The binder in this series covers a surface near the N-terminus of a carbonate dehydratase from Veillonellaceae. The patch is made of loops and short pieces of strand, with a mixture of hydrophobic, polar and charged side chains.

Target sequence: MLKASPKTFWSQTEVLPKINASAHIAEAASVIGSVTISAGVMVCPGASIRGDEGMPIFIGEDSNIQDGAVLHGLMNKRKVVQGNEYSIYVGNRVSCGHCCVVHGPCVIHDDTFIGFNAVVIGSEIDEHVYIGHGAQVVGVHIAAGRYVEHGTSVLTQAQADALPEIPIAIRDFNAEVVEKNTELARTY

The starting design is a minibinder of 66 residues: GITYLEAYKAAKPSLIEASANINGFVNMDWYFDFEYEGERYRLTAYAENDPDTGDPYWTSLAVRKL

Predicted starting complex, target first:
């Protein structure tokens, strides 16, 4: 569904999503309120992108929001990207894996993969990060090219700073995910 | 009744063509007429530019049966 956010004490107007025509929104997906979706984005069945807490959500080009993933903004908290304020900013060619949760305020920079059932809250994730399946990332900044092992928790900045680089065997995994989902978005 | 998502999907080929031929006609409403399940409809969509790429974003403001 595409719906407006309601009028609330923090937002006096109803806000409708802004969508580039080349993006695909699955029938069973929900996109609500202050959400901007760029070219080539694939929003899969059961995904929920909900920008109803006063600060915008942005999804960059060729990113994919997979089945059952949840992106929800947070009132009164923001990240600044290139002079603009966001509750959630997702860059280009980012994969938000099946059933992951991204809760604002978050910045997820280009070419990052968020694994299945992973949780990312209140964090800034730089470029080319691989967040393993079932991982928890809370209140940290992860430098570019780092790897969060499956099922681990990154809850302190010291833990984030100690993360290893992405193993060579999976370095190109996100690019392959993006290629397939971008093709699906153009084909639906 | 038709939903915004159903209208957006039915109008998508026309939205893509309009995006390619936008020629600076942004910050205004556009009208897209289409057929859905044997009936004619009009999507009213508001165009804005992406500040980085120049590509338009579309806000589906209304759908009405003709």
């Amino acid at each position: 569904m595409l719906k407006a956010s309601p009028k609330t004490f923090w937002s006096q107007t109803e806000v409708l999503p802004k969508i580039n025509a080349s993006a695909h929104i699955a029938e069973a997906a929900s996109v609500i309120g202050s959400v901007t979706i760029s070219a080539g984005v694939m929003v899969c069945p059961g995904a929920s992108i909900r920008g109803d807490e006063g600060m915008p959500i942005f999804i960059g080009e060729d990113s994919n929001i997979q089945d059952g993933a949840v992106l929800h903004g947070l009132m009164n908290k923001r990240k600044v990207v290139q002079g603009n304020e966001y509750s959630i900013y997702v860059g280009n060619r980012v994969s938000c894996g099946h059933c992951c949760v991204v809760h604002g305020p978050c910045v997820i920079h280009d070419d990052t993969f968020i694994g299945f059932n992973a949780v990312v809250i209140g964090s800034e994730i730089d470029e080319h990060v691989y967040i393993g399946h079932g991982a928890q990332v809370v209140g940290v900044h992860i430098a570019a090219g780092r790897y969060v092992e499956h099922g681990t928790s990154v809850l302190t900045q010291a833990q984030a700073d100690a993360l290893p680089e992405i193993p060579i065997a999976i370095r190109d995994f996100n690019a392959e995910v993006v290629e397939k989902n971008t093709e699906l978005a153009r084909t639906y | 009744g038709i939903t915004y998502l159903e209208a957006y999907k039915a109008a998508k080929p026309s939205l893509i063509e309009a995006s390619a031929n936008i020629n600076g006609f942004v910050n205004m409403d556009w009208y897209f007429d289409f057929e859905y399940e044997g009936e004619r409809y009009r999507l009213t969509a508001y165009a804005e530019n992406d500040p980085d790429t120049g590509d338009p974003y579309w806000t589906s403001l209304a759908v009405r049966k003709l």

All structures and effects described here come from computation, and none was measured in an experiment.

What happens when K12Q, in the binder's first helix, is combined with S60M, in its third strand? The starting design has no reliable placement on the target, so neither Lys12 nor Ser60 has contacts to go by.

Result: Computed binding goes up sharply, and this mutant becomes the best design so far. Gln12 hydrogen-bonds to the backbone of target Ala21 and Ala23, while Met60 only grazes target Leu2 and Leu16. An amide can both donate and accept hydrogen bonds, which plausibly suits an exposed loop, but the gain cannot be assigned to either change alone.

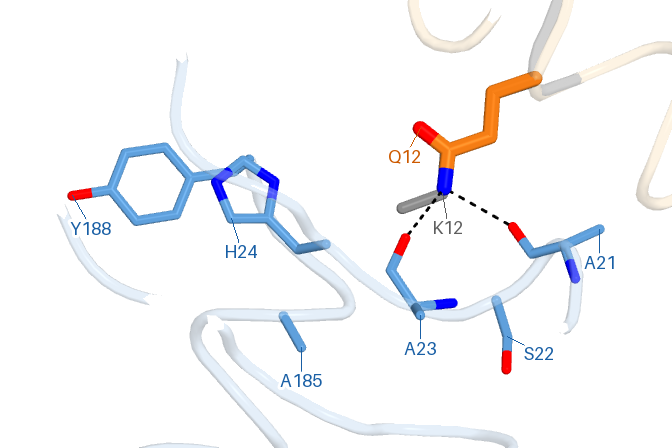
K12Q, with the old side chain in gray, the new one in orange, and target residues including Ala21, Ser22, Ala23 and His24 in blue. Dashes in these pictures mark polar contacts in a single prediction; only those that persist from model to model count as bonds in the text.

How does the design respond to Y4N together with D55N? Binder Tyr4, in the first helix, rests against target Leu2 and Leu16, and Asp55, in the third strand, just brushes target Asn20.

Result: The mutant ranks lower and is set aside. Asn4 hardly reaches the leucines, and Asn55 stays at the fringe of Asn20, although the backbone of binder Pro56 gains a hydrogen bond to that residue. Lost hydrophobic packing at position 4 is a likely cause, though D55N may contribute.

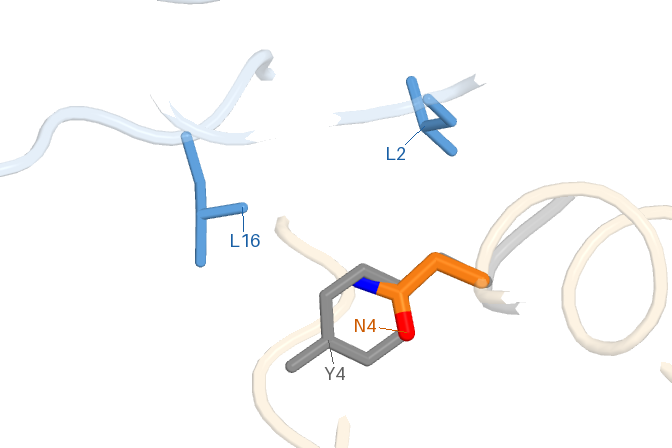
Y4N beside target Leu2 and Leu16.

Binder Leu5, in the same helix, lies against target Ile25 and Glu27. What does L5K do?

Result: Predicted binding is greatly reduced, and Leu5 stays. The binder can no longer be placed reliably, so the lysine's contacts are unknown. The nearby glutamate might seem to invite a positive charge, but covering Ile25 with a nonpolar side chain probably matters more.

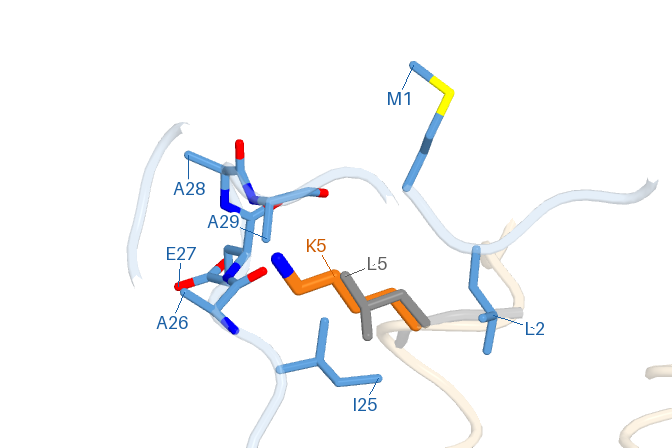
L5K, laid onto the earlier design's pose, near target Ile25, Ala26 and Glu27.

Farther along the helix, binder Ser19 makes only glancing contact with target Ala21. What is the effect of S19V?

Result: The predicted effect is negative, so serine is kept. Val19 is just as marginal to Ala21, and new hydrogen bonds appear from binder Asp52 to target Asn84 and from the binder's Pro56 backbone to target Asn20. These contacts do not explain the decline.

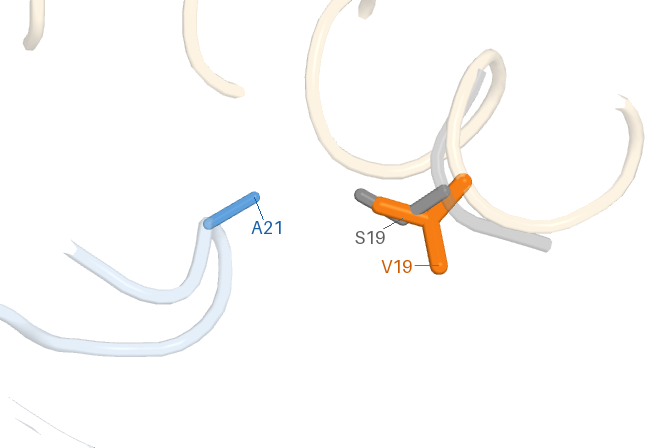
S19V next to target Ala21.

Where does a mutant with both Y4M and K9T rank? In the binder's first helix, Tyr4 leans on target Leu2 and Leu16, and Lys9 hydrogen-bonds to the backbone of target Ile25.

Result: Predicted binding is essentially unchanged, and neither change is carried forward. Met4 packs against Leu2, as binder Met60 now does, while Thr9 loses the hydrogen bond and scarcely meets Ile25. Binder Glu6 also comes close to the like charge of target Glu27. A gain around Leu2 may offset a loss at position 9, but the pair cannot establish that.

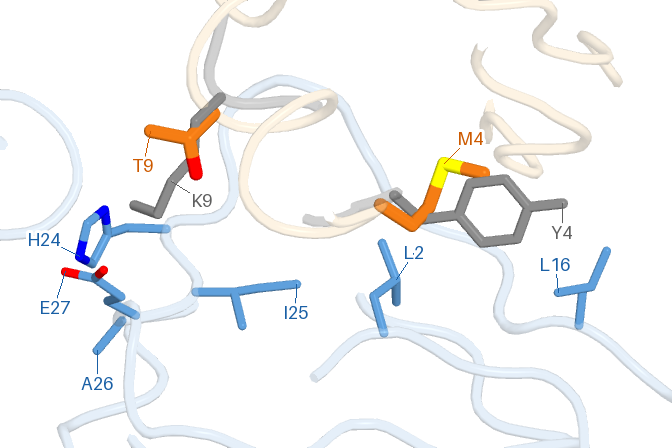
Y4M and K9T with target Leu2, Leu16 and His24 through Glu27.

What about K9S alone, which puts a short polar side chain where binder Lys9 reaches the backbone of target Ile25?

Result: Computed binding goes down, and the lysine remains. Ser9 has no lasting contact with the target, and binder Glu6 again sits near target Glu27. Serine is probably too short to span the gap, and it lacks the positive charge that may ease the approach of those glutamates.

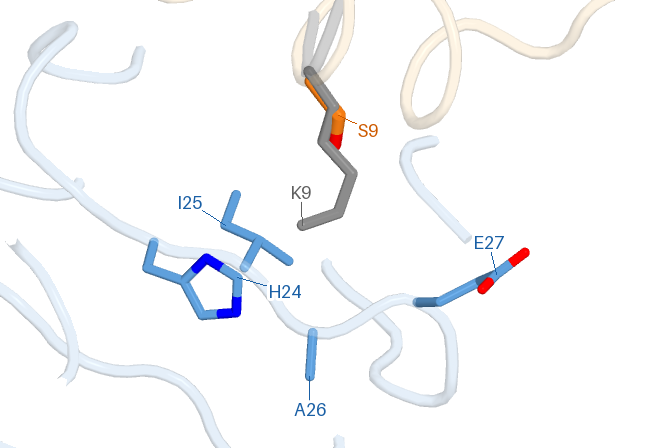
K9S opposite target His24, Ile25, Ala26 and Glu27.

How does K9F fare, with an aromatic ring in place of the same lysine and its hydrogen bond to target Ile25?

Result: This mutant ranks far lower and is dropped. No dependable model of the complex emerges. A phenyl ring cannot replace lysine as a hydrogen-bond donor, and its rigid bulk may also crowd the loop, which would explain why it costs more than serine.

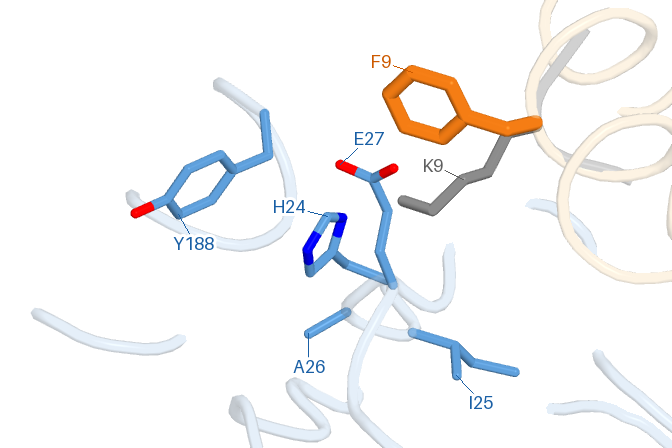
K9F, laid onto the earlier design's pose, with target His24 through Glu27 and Tyr188.

In the binder's second strand, Glu48 lies along target Lys18 and forms a salt bridge with it. What follows from E48R?

Result: The predicted effect is strongly negative, and Glu48 is retained. Arg48 still lies against Lys18, but now brings one positive charge up to another. Since the packing survives, the switch from attraction to repulsion is the likely cause.

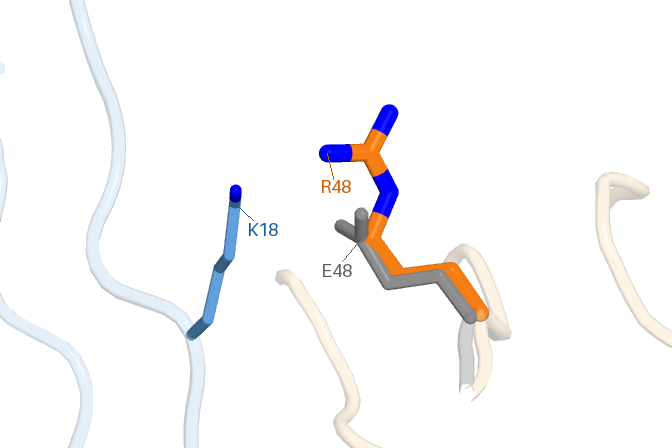
E48R beside target Lys18.

Binder Tyr57, in the third strand, spreads over target Lys18, Ile19, Asn20, Thr36, Ile37 and Ser38, and hydrogen-bonds to Ser38. What does Y57Q do to the ranking?

Result: The mutant ranks lower, so the change is not kept. Of those packing partners, Gln57 holds only Lys18. Elsewhere, binder Asp52 gains contact with target Phe58 and a hydrogen bond to target Tyr86. These apparently cannot make up for a broad ring that covers both loop and strand.

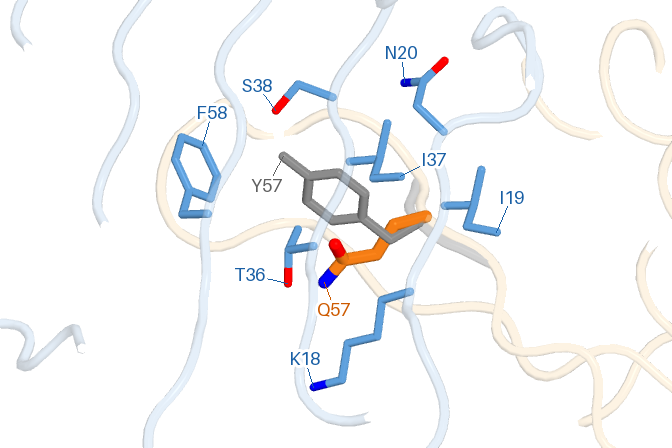
Y57Q among target Lys18 through Asn20 and Thr36 through Ser38.

What comes of pairing Y4W with T59V? Binder Tyr4 contacts target Leu2 and Leu16 from the helix, and Thr59 meets Leu16 from the third strand.

Result: Computed binding goes down steeply, and both changes are discarded. Trp4 keeps only Leu2, Val59 touches target Leu16 and Lys18, and the binder's Pro56 backbone hydrogen-bonds to target Asn20. Little in these contacts accounts for so large a fall. Tryptophan may be too bulky or the threonine hydroxyl may matter, and this mutant cannot separate the possibilities.

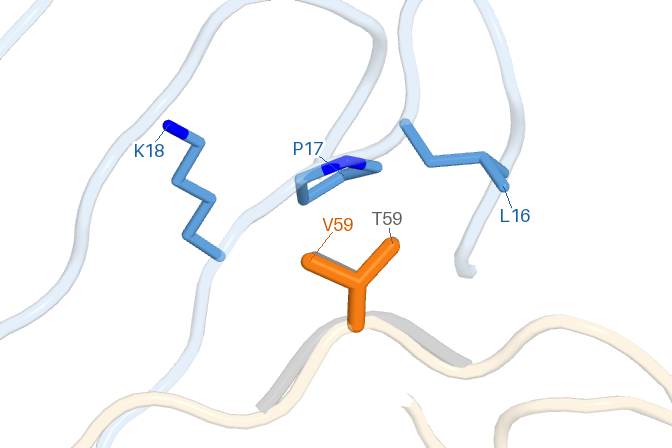
T59V with target Leu16, Pro17 and Lys18.

Y57F removes just the hydroxyl from binder Tyr57, which hydrogen-bonds to target Ser38 while its ring covers the neighbouring loop and strand. How does that play out?

Result: Predicted binding stays about level, and the best design so far keeps its tyrosine. Phe57 loses the hydrogen bond but preserves all the packing, from target Lys18 through Asn20 and Thr36 through Ser38. Read alongside Y57Q, this suggests that the ring supplies most of the position's value.

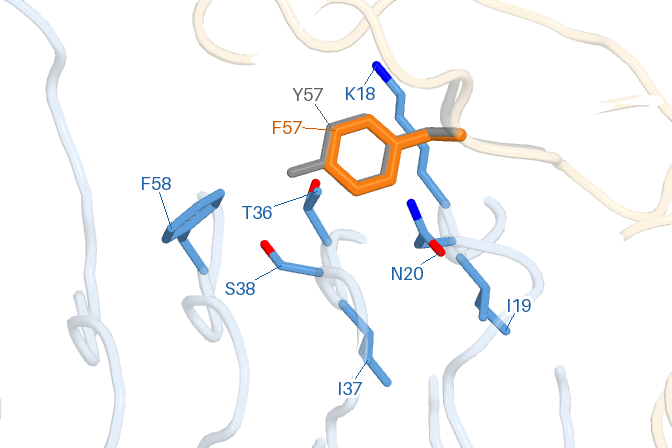
Y57F among target Lys18 through Asn20 and Thr36 through Ser38.

Next door in the third strand, binder Pro56 only skims target Asn20. What is the effect of P56V?

Result: Predicted binding is improved, making this the best design so far. The backbone of Val56 hydrogen-bonds to Asn20. Valine suits a strand better than proline and may steady this segment against the target. The bond alone is an incomplete explanation, because proline also makes one in some lower-ranking mutants.

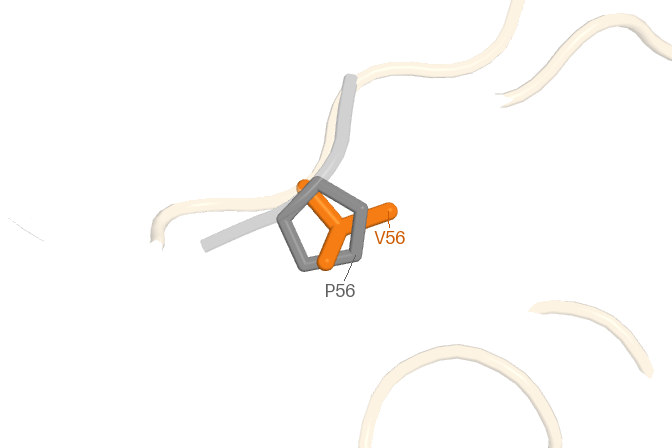
P56V, with no target residue close enough to be drawn.

Binder Trp58, also in the third strand, shares a backbone-to-backbone hydrogen bond with target Ile19. What happens with W58Q?

Result: The mutant ranks far lower, and tryptophan stays. Gln58 makes the same backbone bond, so the contacts leave the loss unexplained. One possibility is that the large ring supports the binder's own fold and holds the strand in position.

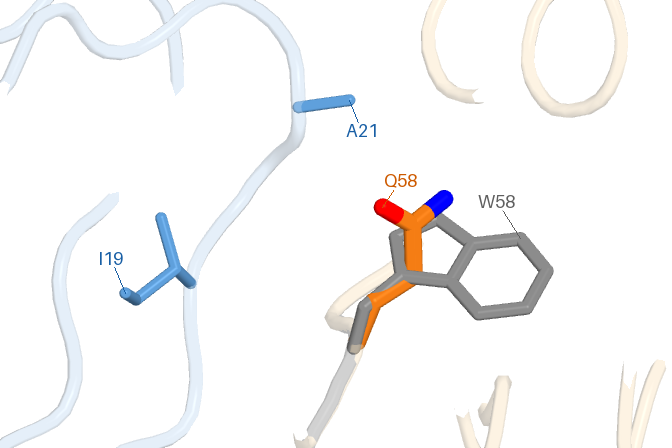
W58Q near target Ile19 and Ala21.

How do Q12M and Y57L fare together? Binder Gln12 hydrogen-bonds to the backbone of target Ala21 and Ala23, while Tyr57 covers target Lys18 through Asn20, Thr36 and Ile37 and hydrogen-bonds to Ser38.

Result: Their predicted effect is negative, and neither is adopted. Met12 merely brushes the alanines, and Leu57 keeps Lys18 through Asn20 and Thr36 but loses Ile37 and Ser38. The missing amide, the smaller side chain at position 57, or both could be responsible.

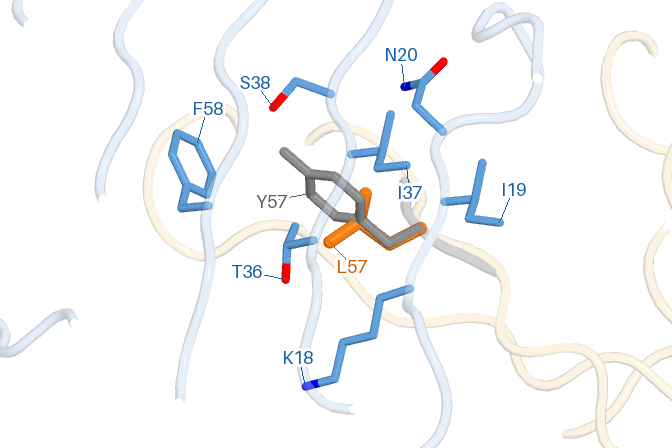
Y57L with target Lys18 through Asn20 and Thr36 through Ser38.

In the best design so far, binder Leu5 nestles against target Met1, Leu2, Ile25 and Glu27. What does L5H bring?

Result: Computed binding goes down, so leucine is kept. His5 hydrogen-bonds to the backbone of target Ile25 and lies against Ile25, Ala26 and Glu27, giving up Met1 and Leu2. Binder Lys9 loses its own bond to Ile25 and turns to target His24. Histidine thus seems to sacrifice hydrophobic contact for a backbone bond that lysine already provided.

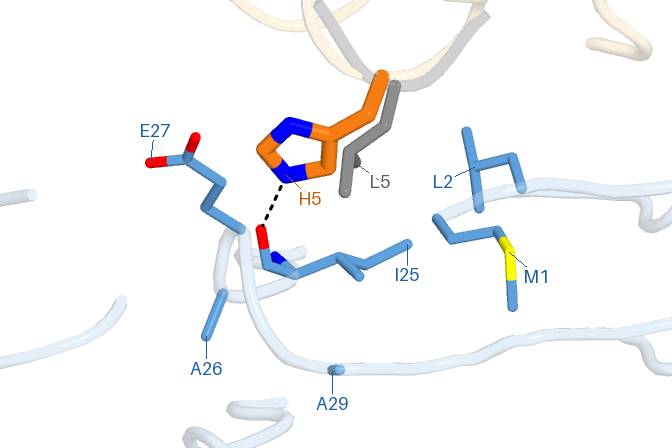
L5H near target Met1, Leu2, Ile25, Ala26 and Glu27.

What does Y4L do by itself, placing a branched aliphatic side chain where binder Tyr4 meets target Leu2 and Leu16?

Result: The mutant ranks higher and becomes the best design so far. Leu4 packs against Leu2 alone, and binder Met60 now settles against it too. A medium-sized hydrophobic residue may leave room for both to close around Leu2. That fits the similar contacts of methionine at position 4 and the lower ranks with polar asparagine and bulky tryptophan, although each of those came with a second change.

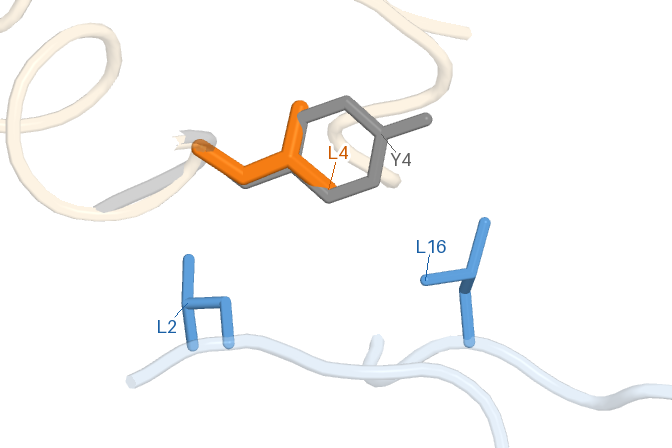
Y4L beside target Leu2 and Leu16.

Binder Glu6, in the first helix, sits close to target Glu27, and both are negatively charged. How does the design respond to E6Q?

Result: Predicted binding is about the same, and Glu6 stays. Gln6 removes the like-charge pairing but makes only faint contact with Glu27. The repulsion is probably weak, perhaps because water screens it.

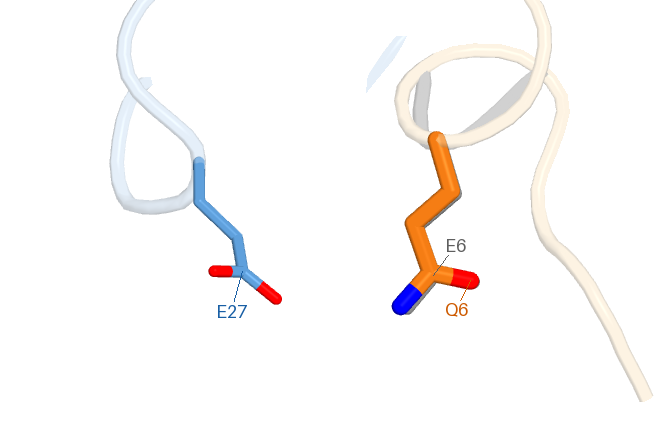
E6Q next to target Glu27.

The best design overall carries Y4L, K12Q, P56V and S60M. It ranks far higher than the start, and its interface is predicted with confidence.

Final sequence: GITLLEAYKAAQPSLIEASANINGFVNMDWYFDFEYEGERYRLTAYAENDPDTGDVYWTMLAVRKL

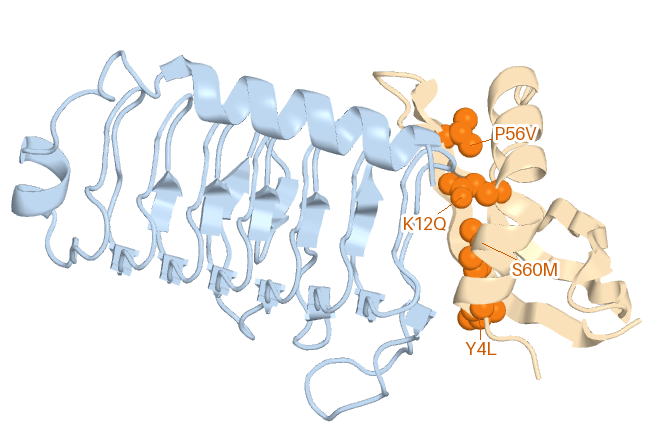
The whole final complex, with the target in pale blue, the binder in pale orange and the side chains that differ from the start as orange spheres.

The predictions favor a binder that grips this target with its first helix and third strand, combining hydrophobic packing with hydrogen bonds to the target's loop backbone. On the helix, they favor medium-sized aliphatic residues at positions 4 and 5, with Leu4 on target Leu2 and Leu5 across target Met1, Ile25 and Glu27. Long polar side chains appear to suit positions 9 and 12, where Lys9 reaches the backbone of target Ile25 and Gln12 that of Ala21 and Ala23, though position 12 is never varied alone. Binder Tyr8 and Ile16 also contact this loop in the model, but no mutant tests them.

On the strands, the predictions favor a negative charge at binder position 48 facing target Lys18, valine over proline at 56, an aromatic ring at 57 with or without a hydroxyl, and tryptophan at 58. Binder Thr59 and Met60 complete the modelled contact with target Leu16 and Leu2.

The changes to avoid, as computed, are lysine or histidine at binder position 5, serine or phenylalanine at 9, valine at 19, a positive charge at 48, and glutamine at 57 or 58. Small polar or very bulky residues at position 4 also look unfavorable, though that evidence comes only from paired changes.